The target was the SCP-2 sterol transfer family protein from Jatrophihabitans endophyticus.

Target sequence: MATVEECEDALHRLATRLSDNGEAAPRQARVRRTLSCTVRDLGVVFTGLLDDGKLTGIARASDPQAQVRLELGSDDLLELVDGSLRIGPALATGRVKVGAGVRDLLLLRSLL

Starting minibinder sequence: MEISEEKRKEIEELMMRFLRNFPDSESPDDVMYPDQPFNVSKPMIAMLILAEDVSFDELYDLFVEAFEKVKAEQ

Predicted complex (target, then binder):
């Protein structure tokens, strides 16, 4: 079980990783999407903005109208960010729930 | 890592199975748009697992092709 701070730090590590890739996002990934991530066991929601393959604006906030919506446990969030949990298996086992359009789902998979 | 023709066909079949549930969509970009909470179906989950090593661009191109094939059936 991770803390709220550890989850926030993991999201910032992901944001740095995406920024450090330095390359333009793939042509079909040049979209701007609002994100929401509910951390089930901590009762906290993080919001952010995915823009041109980069994650910005990470905050503790609520956005029930976010275009891409995730729900998962705190340990699963850390594992997803560091790559030890893959999103397909996580969805199949119910560890992660995602609400997104198909393009956005495929984009999310590619960023993790 | 190049996907085999067999794997490509399996991915396409899963996509088409999913897409047949959305006959009124006019564009591949309109499918599973966020008007519903947590809406990832079993065929799409299976496709994500099968396609772990397929790039975003290639996978989305396959999805567009699958969409066009399903529209042609209708």
């Amino acid at each position: 079980m991770a803390t709220v701070e550890e989850c926030e730090d993991a999201l910032h590590r992901l944001a740095t990783r995406l920024s450090d890739n330095g390359e333009a996002a793939p042509r079909q990934a040049r979209v701007r999407r609002t994100l929401s991530c509910t951390v089930r066991d901590l009762g906290v929601v993080f919001t952010g903005l995915l823009d041109d393959g980069k994650l910005t604006g990470i905050a503790r906030a609520s956005d029930p109208q976010a275009q891409v919506r995730l729900e998962l446990g705190s340990d699963d969030l850390l594992e997803l960010v560091d790559g030890s949990l893959r999103i397909g298996p996580a969805l199949a086992t119910g560890r992660v729930k995602v609400g997104a359009g198909v393009r956005d789902l495929l984009l999310l998979r590619s960023l993790l | 890592m190049e996907i085999s023709e067999e794997k490509r066909k399996e991915i396409e079949e899963l996509m088409m199975r999913f897409l047949r549930n959305f006959p009124d969509s006019e564009s591949p970009d309109d499918v599973m748009y966020p008007d519903q909470p947590f809406n990832v179906s079993k065929p799409m989950i299976a496709m994500l697992i099968l396609a772990e090593d397929v790039s975003f661009d290639e996978l989305y191109d396959l999805f567009v092709e699958a969409f066009e094939k399903v529209k042609a059936e209708q």

All structures and binding effects described here were computed rather than measured, so however plausible, they remain predictions.

## Candidate 1

Leu48Met and Tyr60Ala changed binder residues that lay against the target's Leu105 and its Gln28 and Arg103, respectively. Predicted binding was worse than that of the working design, at this point the starting sequence. Met48 kept target Leu105 and reached Arg109, but Ala60 only grazed Arg103 and Leu106. Losing the ring may have cost packing, though neither mutation was tested alone.

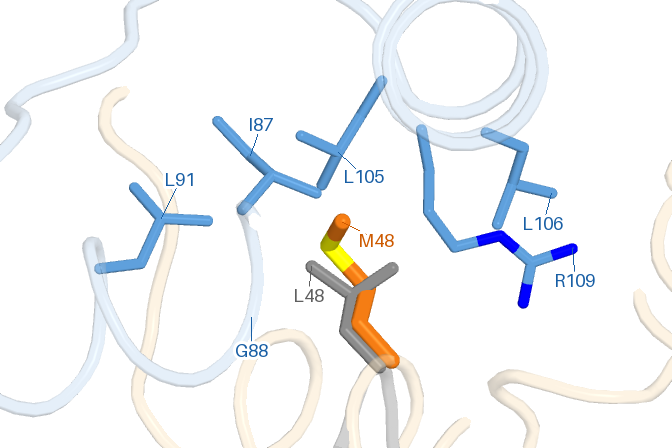
Leu48Met near target Leu91, Leu105 and Arg109, with the old side chain gray, the new one orange and target residues blue. These views use one predicted model apiece and draw its polar contacts as dashes; only those that persist from model to model count as bonds in the text.

## Candidate 2

Phe18Leu, Tyr33Gln and Phe38Leu came together. Binder Phe18 had touched target Val102, Tyr33 had no stable partner, and Phe38 had rested on target Leu70, Glu71, Lys97 and Val98. The set was judged likely to be strongly detrimental to binding. Leu18 hardly reached target Val102, Gln33 met Arg103, and Leu38 exchanged its packing for a backbone hydrogen bond with Ala100. Less hydrophobic coverage was a possible cause.

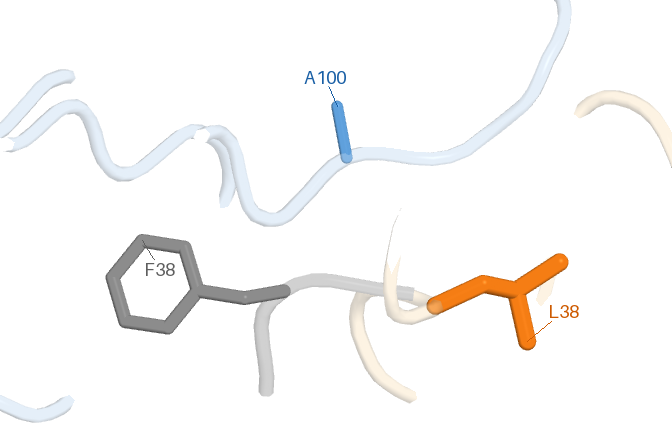
Phe38Leu near target Ala100, with the old binder overlaid on the new pose.

## Candidate 3

Glu52Arg and Asp61Asn altered the binder's salt bridge to target Arg86 and its hydrogen bond to Gln28, respectively. The variant was expected to bind about as well as the working design, which stayed unchanged. Both interactions disappeared, suggesting that neither was essential, while Arg52 retained a backbone hydrogen bond to target Arg109.

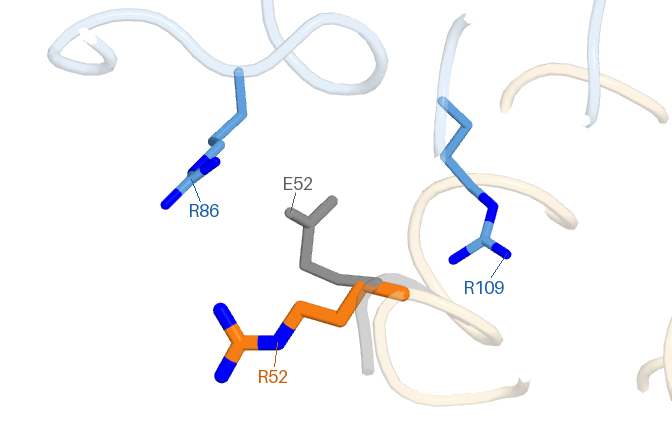
Glu52Arg near target Arg86 and Arg109.

## Candidate 4

Tyr33Ile changed a binder residue without a regular partner, and Leu59Arg one that sat against target Leu106. Computed binding fell below that of the working design. Ile33 gained packing on target Val102 and Leu105 and a backbone bond with Ala100. Arg59 hydrogen-bonded to the target's Leu106 backbone but brought positive charge close to Arg109. That repulsion, or reduced packing by binder Phe38, may have outweighed the gains.

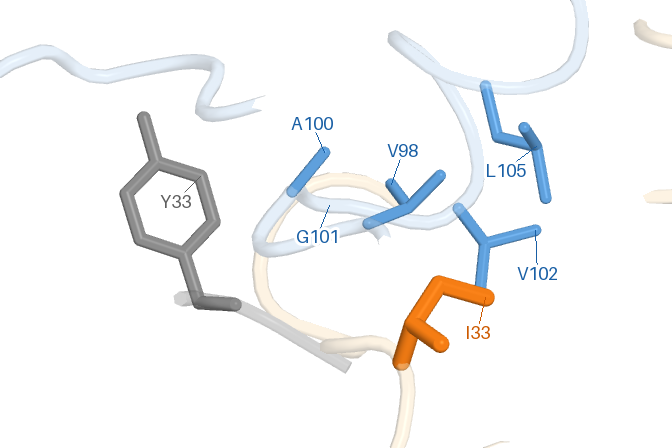
Tyr33Ile near target Ala100, Val102 and Leu105, with the old binder overlaid on the new pose.

## Candidate 5

This candidate combined Asp29Glu, Tyr33Phe and Leu48Lys. Binder Asp29 had formed a salt bridge with target Arg103, Tyr33 had no lasting contact, and Leu48 had touched target Leu105. The mutations were predicted to harm binding severely, and no reliable complex emerged. Lysine at 48 was a plausible cause, since it would put charge against a hydrophobic patch near target Arg109.

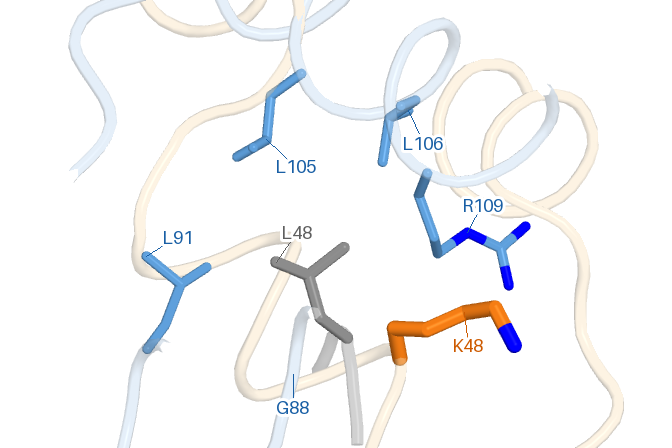
Leu48Lys overlaid on the earlier pose, near target Leu91, Leu105 and Arg109.

## Candidate 6

Phe38Val shortened the binder side chain lying across target Leu70, Glu71, Lys97 and Val98, and Ile49Gln replaced the one on Gly88 and Pro89. The variant was expected to bind far less tightly than the working design. Its placement was too uncertain to assign contacts, but polar glutamine may have suited the nonpolar Gly88–Pro89 surface poorly.

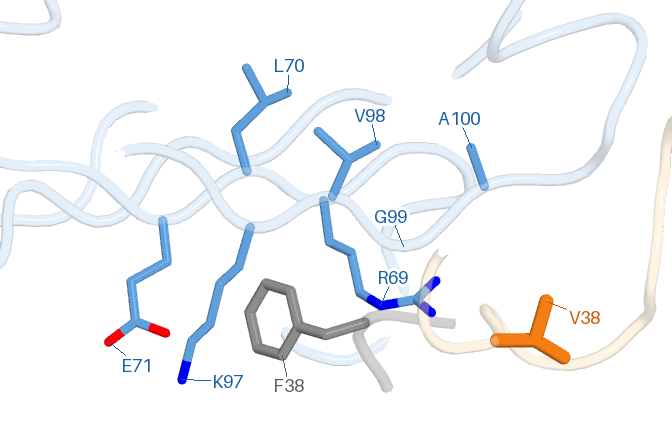
Phe38Val overlaid on the earlier pose, near target Leu70, Glu71, Lys97 and Val98.

## Candidate 7

Phe38Leu, at the binder position facing target Leu70, Glu71, Lys97 and Val98, was paired with Ala51Ile, where the backbone had bonded to target Arg109. Predicted binding was much worse than the working design's, with no dependable binding mode. Branched isoleucine might have disturbed the end of the binder's second helix, but the two effects could not be separated.

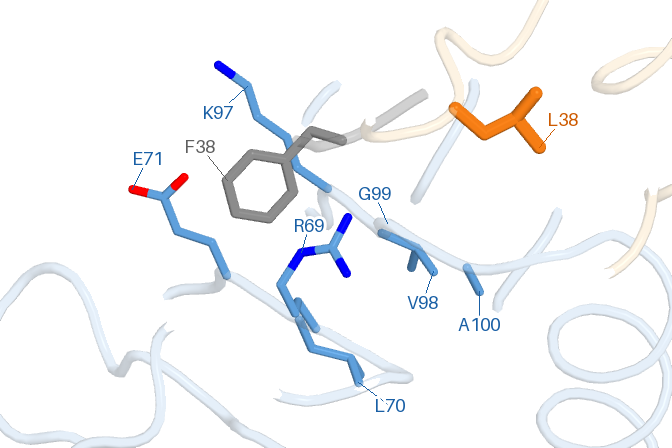
Phe38Leu overlaid on the earlier pose, near target Leu70, Glu71, Lys97 and Val98.

## Candidate 8

Tyr33Arg, Glu52Arg and Phe56His were combined. Binder Tyr33 had no consistent partner, Glu52 had paired with target Arg86, and Phe56 had covered target Pro26, Gln28, Ala29, Arg103, Leu106 and Leu107. The set was judged probably neutral for binding and was not kept. Arg33 stayed unengaged, and Arg52 sat near the like-charged target Arg86. His56 packed against target Pro26, Leu106, Leu107 and Ser110 and bonded to the Leu106 backbone, so a polar ring apparently could serve here.

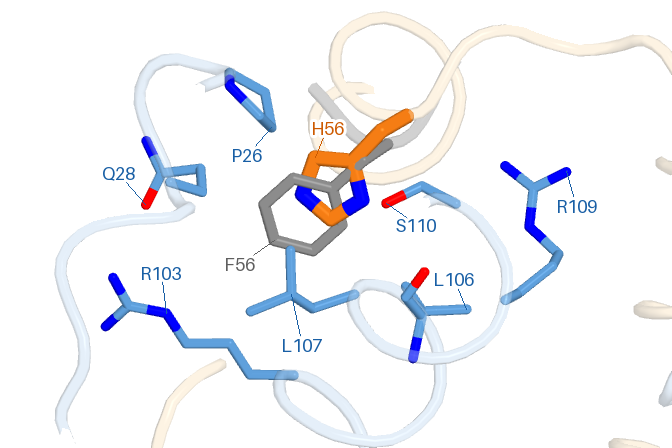
Phe56His near target Pro26, Leu106, Leu107 and Ser110.

## Candidate 9

Ala51Glu and Leu59Ile changed the binder residue whose backbone bonded to target Arg109 and the one touching Leu106. The variant was predicted to bind much more weakly than the working design. It could not be placed with any certainty, so contacts offered no explanation. As in candidate 7, a larger residue had replaced Ala51, hinting at a preference for a small one.

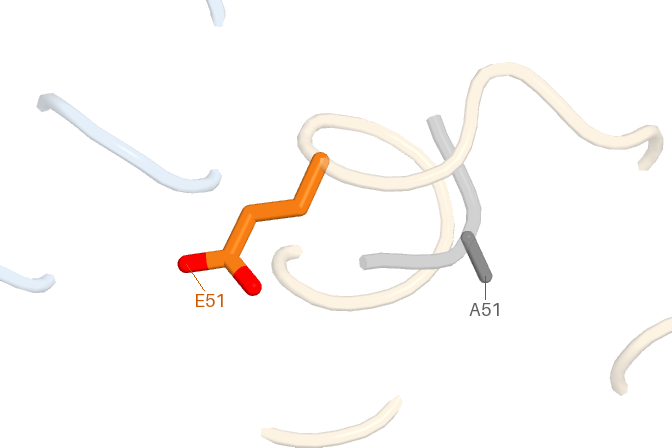
Ala51Glu overlaid on the earlier pose, with no target residue close enough to draw.

## Candidate 10

Asp35Ser changed a binder loop residue with no steady partner, and Asp57His one that touched target Pro26. Modelled binding was better than the working design's, and both mutations were carried forward. Ser35 remained unengaged and His57 only brushed target Arg27 and Gln28. Binder Met32 and Tyr33 now met target Arg103, Pro34 met Gly101, and Phe38 left Leu70 and Glu71. The gain may have reflected this resettling of the binder's strand.

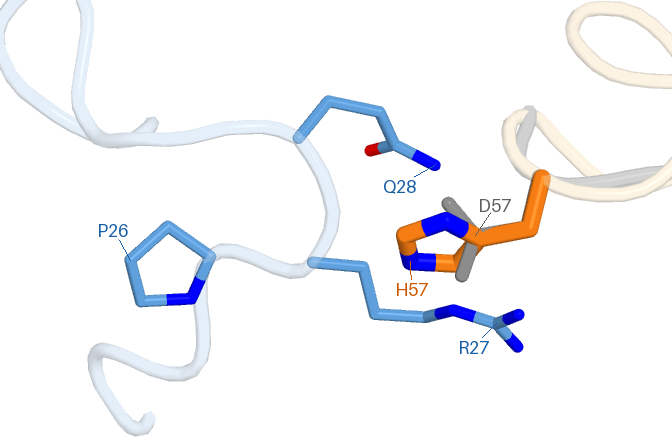
Asp57His near target Pro26, Arg27 and Gln28.

## Candidate 11

Phe38Glu replaced a binder residue now held by a backbone bond with target Ala100, and His57Asp restored the original residue beside target Arg27 and Gln28. The pair was judged likely to benefit binding and entered the working design. Glu38 had no stable contact and Asp57 only skimmed the target, while binder Val31 gained packing on target Val102, and Met32 on Ala100 and Gly101. The benefit was perhaps indirect, and Phe38 appeared dispensable in this background.

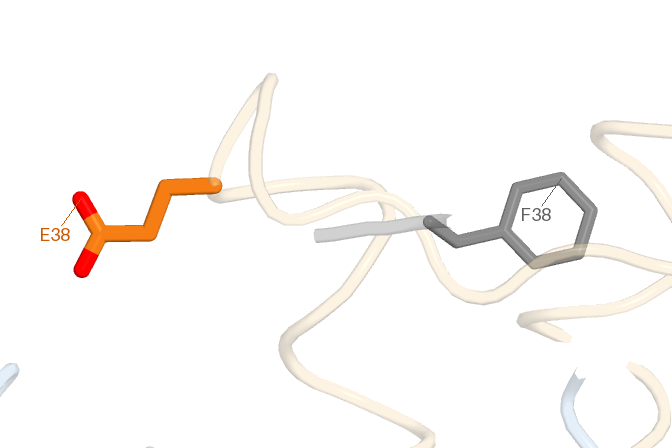
Phe38Glu with the old binder overlaid on the new pose and no target residue close enough to draw.

## Candidate 12

Phe18Asp and Phe63His changed binder rings that both pressed on target Val102. The variant was expected to bind less tightly than the working design. His63 kept the contact, but Asp18 scarcely made it. More polar surroundings probably suited this hydrophobic target residue less well.

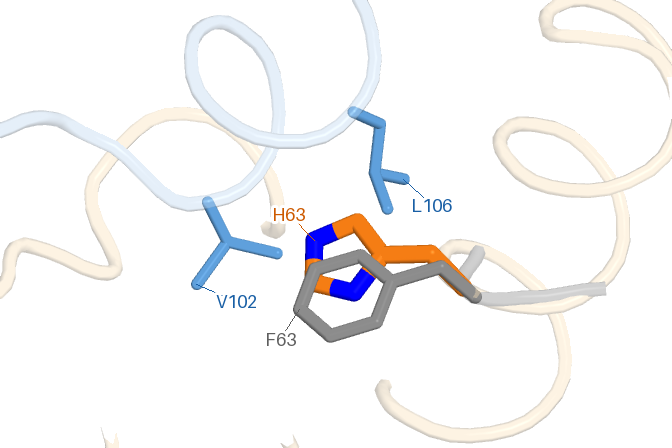
Phe63His near target Val102 and Leu106.

## Candidate 13

Tyr33Phe, Val54Thr and Tyr60Glu came together. Binder Tyr33 by now lay on target Leu91 and Leu105 with a backbone bond to Ala100, Val54's backbone bonded to Arg109, and Tyr60 touched Gln28 and Arg103. Predicted binding was on par with that of the working design, which was retained. Phe33 and Thr54 preserved their predecessors' contacts. Glu60 formed salt bridges with target Arg27 and Arg103, possibly compensating for the missing ring.

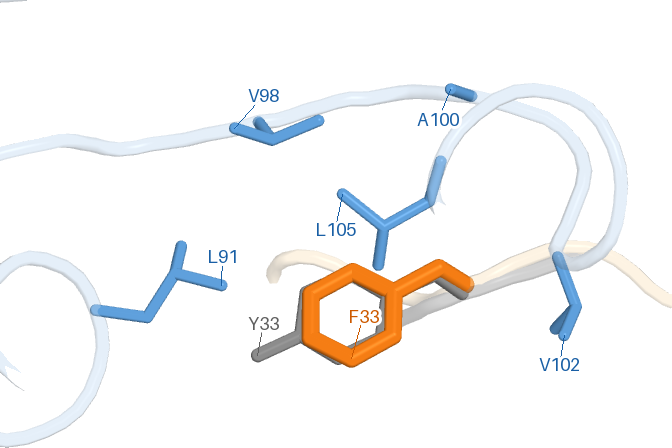
Tyr33Phe near target Leu91, Ala100 and Leu105.

## Candidate 14

Tyr33Phe, at the binder position against target Leu91, Ala100 and Leu105, was joined by Pro34Ser and Gln36Tyr, where neither old residue had a steady contact. The set was predicted to benefit binding and became part of the working design. Phe33 packed on target Val98 and Leu105 and kept the Ala100 bond, while Ser34 grazed Val98 and Gly99. Tyr36 lay against target Lys97 and hydrogen-bonded to it, and binder Ser35 gained hydrogen bonds to the Val98 backbone. Removing proline may have let the binder follow the target's strand further, though no mutation was isolated.

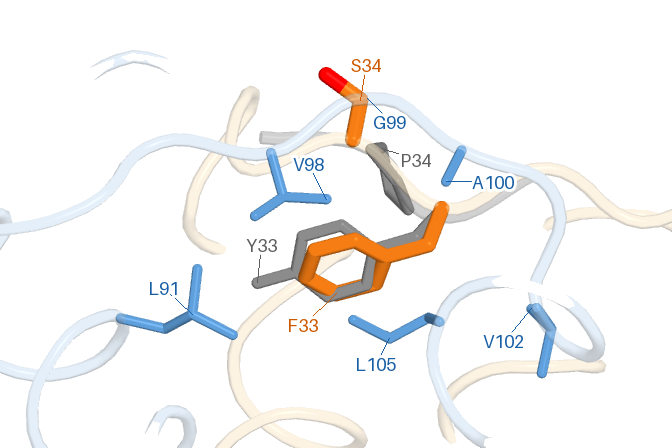
Tyr33Phe and Pro34Ser near target Val98, Gly99, Ala100 and Leu105.

## Candidate 15

Arg8Lys, Phe18Tyr and Ser35Gly were combined. Binder Arg8 had no regular target contact, Phe18 touched target Val102, and Ser35 met Lys97 and bonded to Val98. The variant was expected to bind about as well as the working design and was not adopted. Lys8 stayed unengaged, while Tyr18 and Gly35 only brushed target Val102 and Val98, respectively. The contacts did not explain why these losses were tolerated.

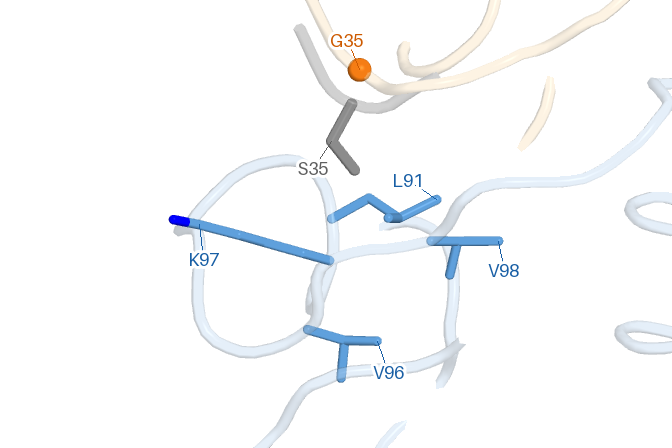
Ser35Gly near target Lys97 and Val98.

## Candidate 16

Leu48Arg, Phe56Met and Tyr60Leu changed the binder residues on target Leu105, on Arg103, Leu106 and Leu107, and on Arg103, respectively. Computed binding was far worse than the working design's, and no trustworthy complex was found. Positive charge at 48 was again a suspect, although removing both rings could also have contributed.

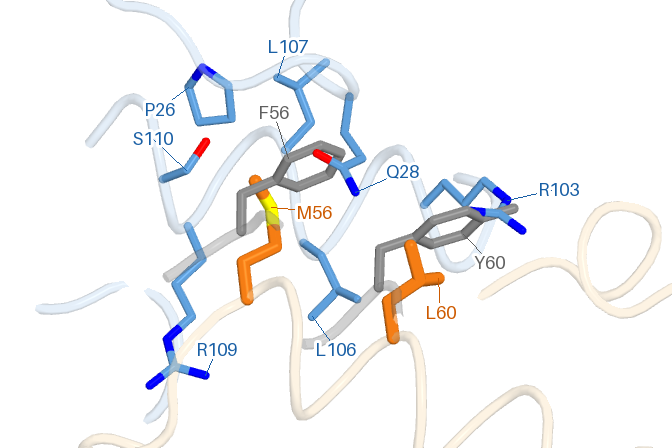
Phe56Met and Tyr60Leu near target Arg103, Leu106 and Leu107.

## What the predictions favored

Candidate 14 was the best design overall, carrying Tyr33Phe, Pro34Ser, Asp35Ser, Gln36Tyr and Phe38Glu. It was predicted to bind far better than the start, with a confidently modelled interface.

Final sequence: MEISEEKRKEIEELMMRFLRNFPDSESPDDVMFSSYPENVSKPMIAMLILAEDVSFDELYDLFVEAFEKVKAEQ

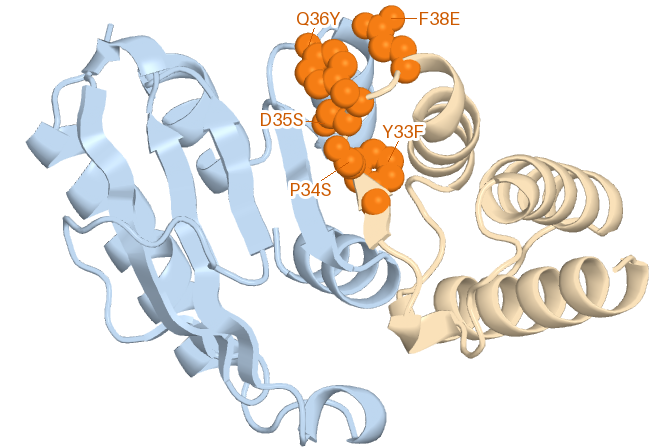
The final complex, with the target pale blue, the binder pale orange and side chains differing from the start as orange spheres.

The predictions favored a binder whose residues 31–36 ran along target Lys97–Val102, with backbone hydrogen bonds, a hydrophobic ring at 33, serine rather than proline at 34, and tyrosine at 36. They also favored nonpolar cover for the target's helices: binder Phe18, Met44 and Phe63 on Val102, Ile45 on Leu91 and Ala92, Leu48 on Leu105, Ile49 on Gly88 and Pro89, and Phe56 and Leu59 on Leu106.

Backbone bonds from binder positions 51, 52 and 54 held target Arg109, while the salt bridge to Arg86 appeared optional. Histidine at 56 and glutamate at 60 seemed tolerated. The predictions argued against positive charge at binder positions 48 and 59, polar residues facing target Val102 or Pro89, and larger side chains at binder position 51, though each of these inferences came from candidates with several mutations.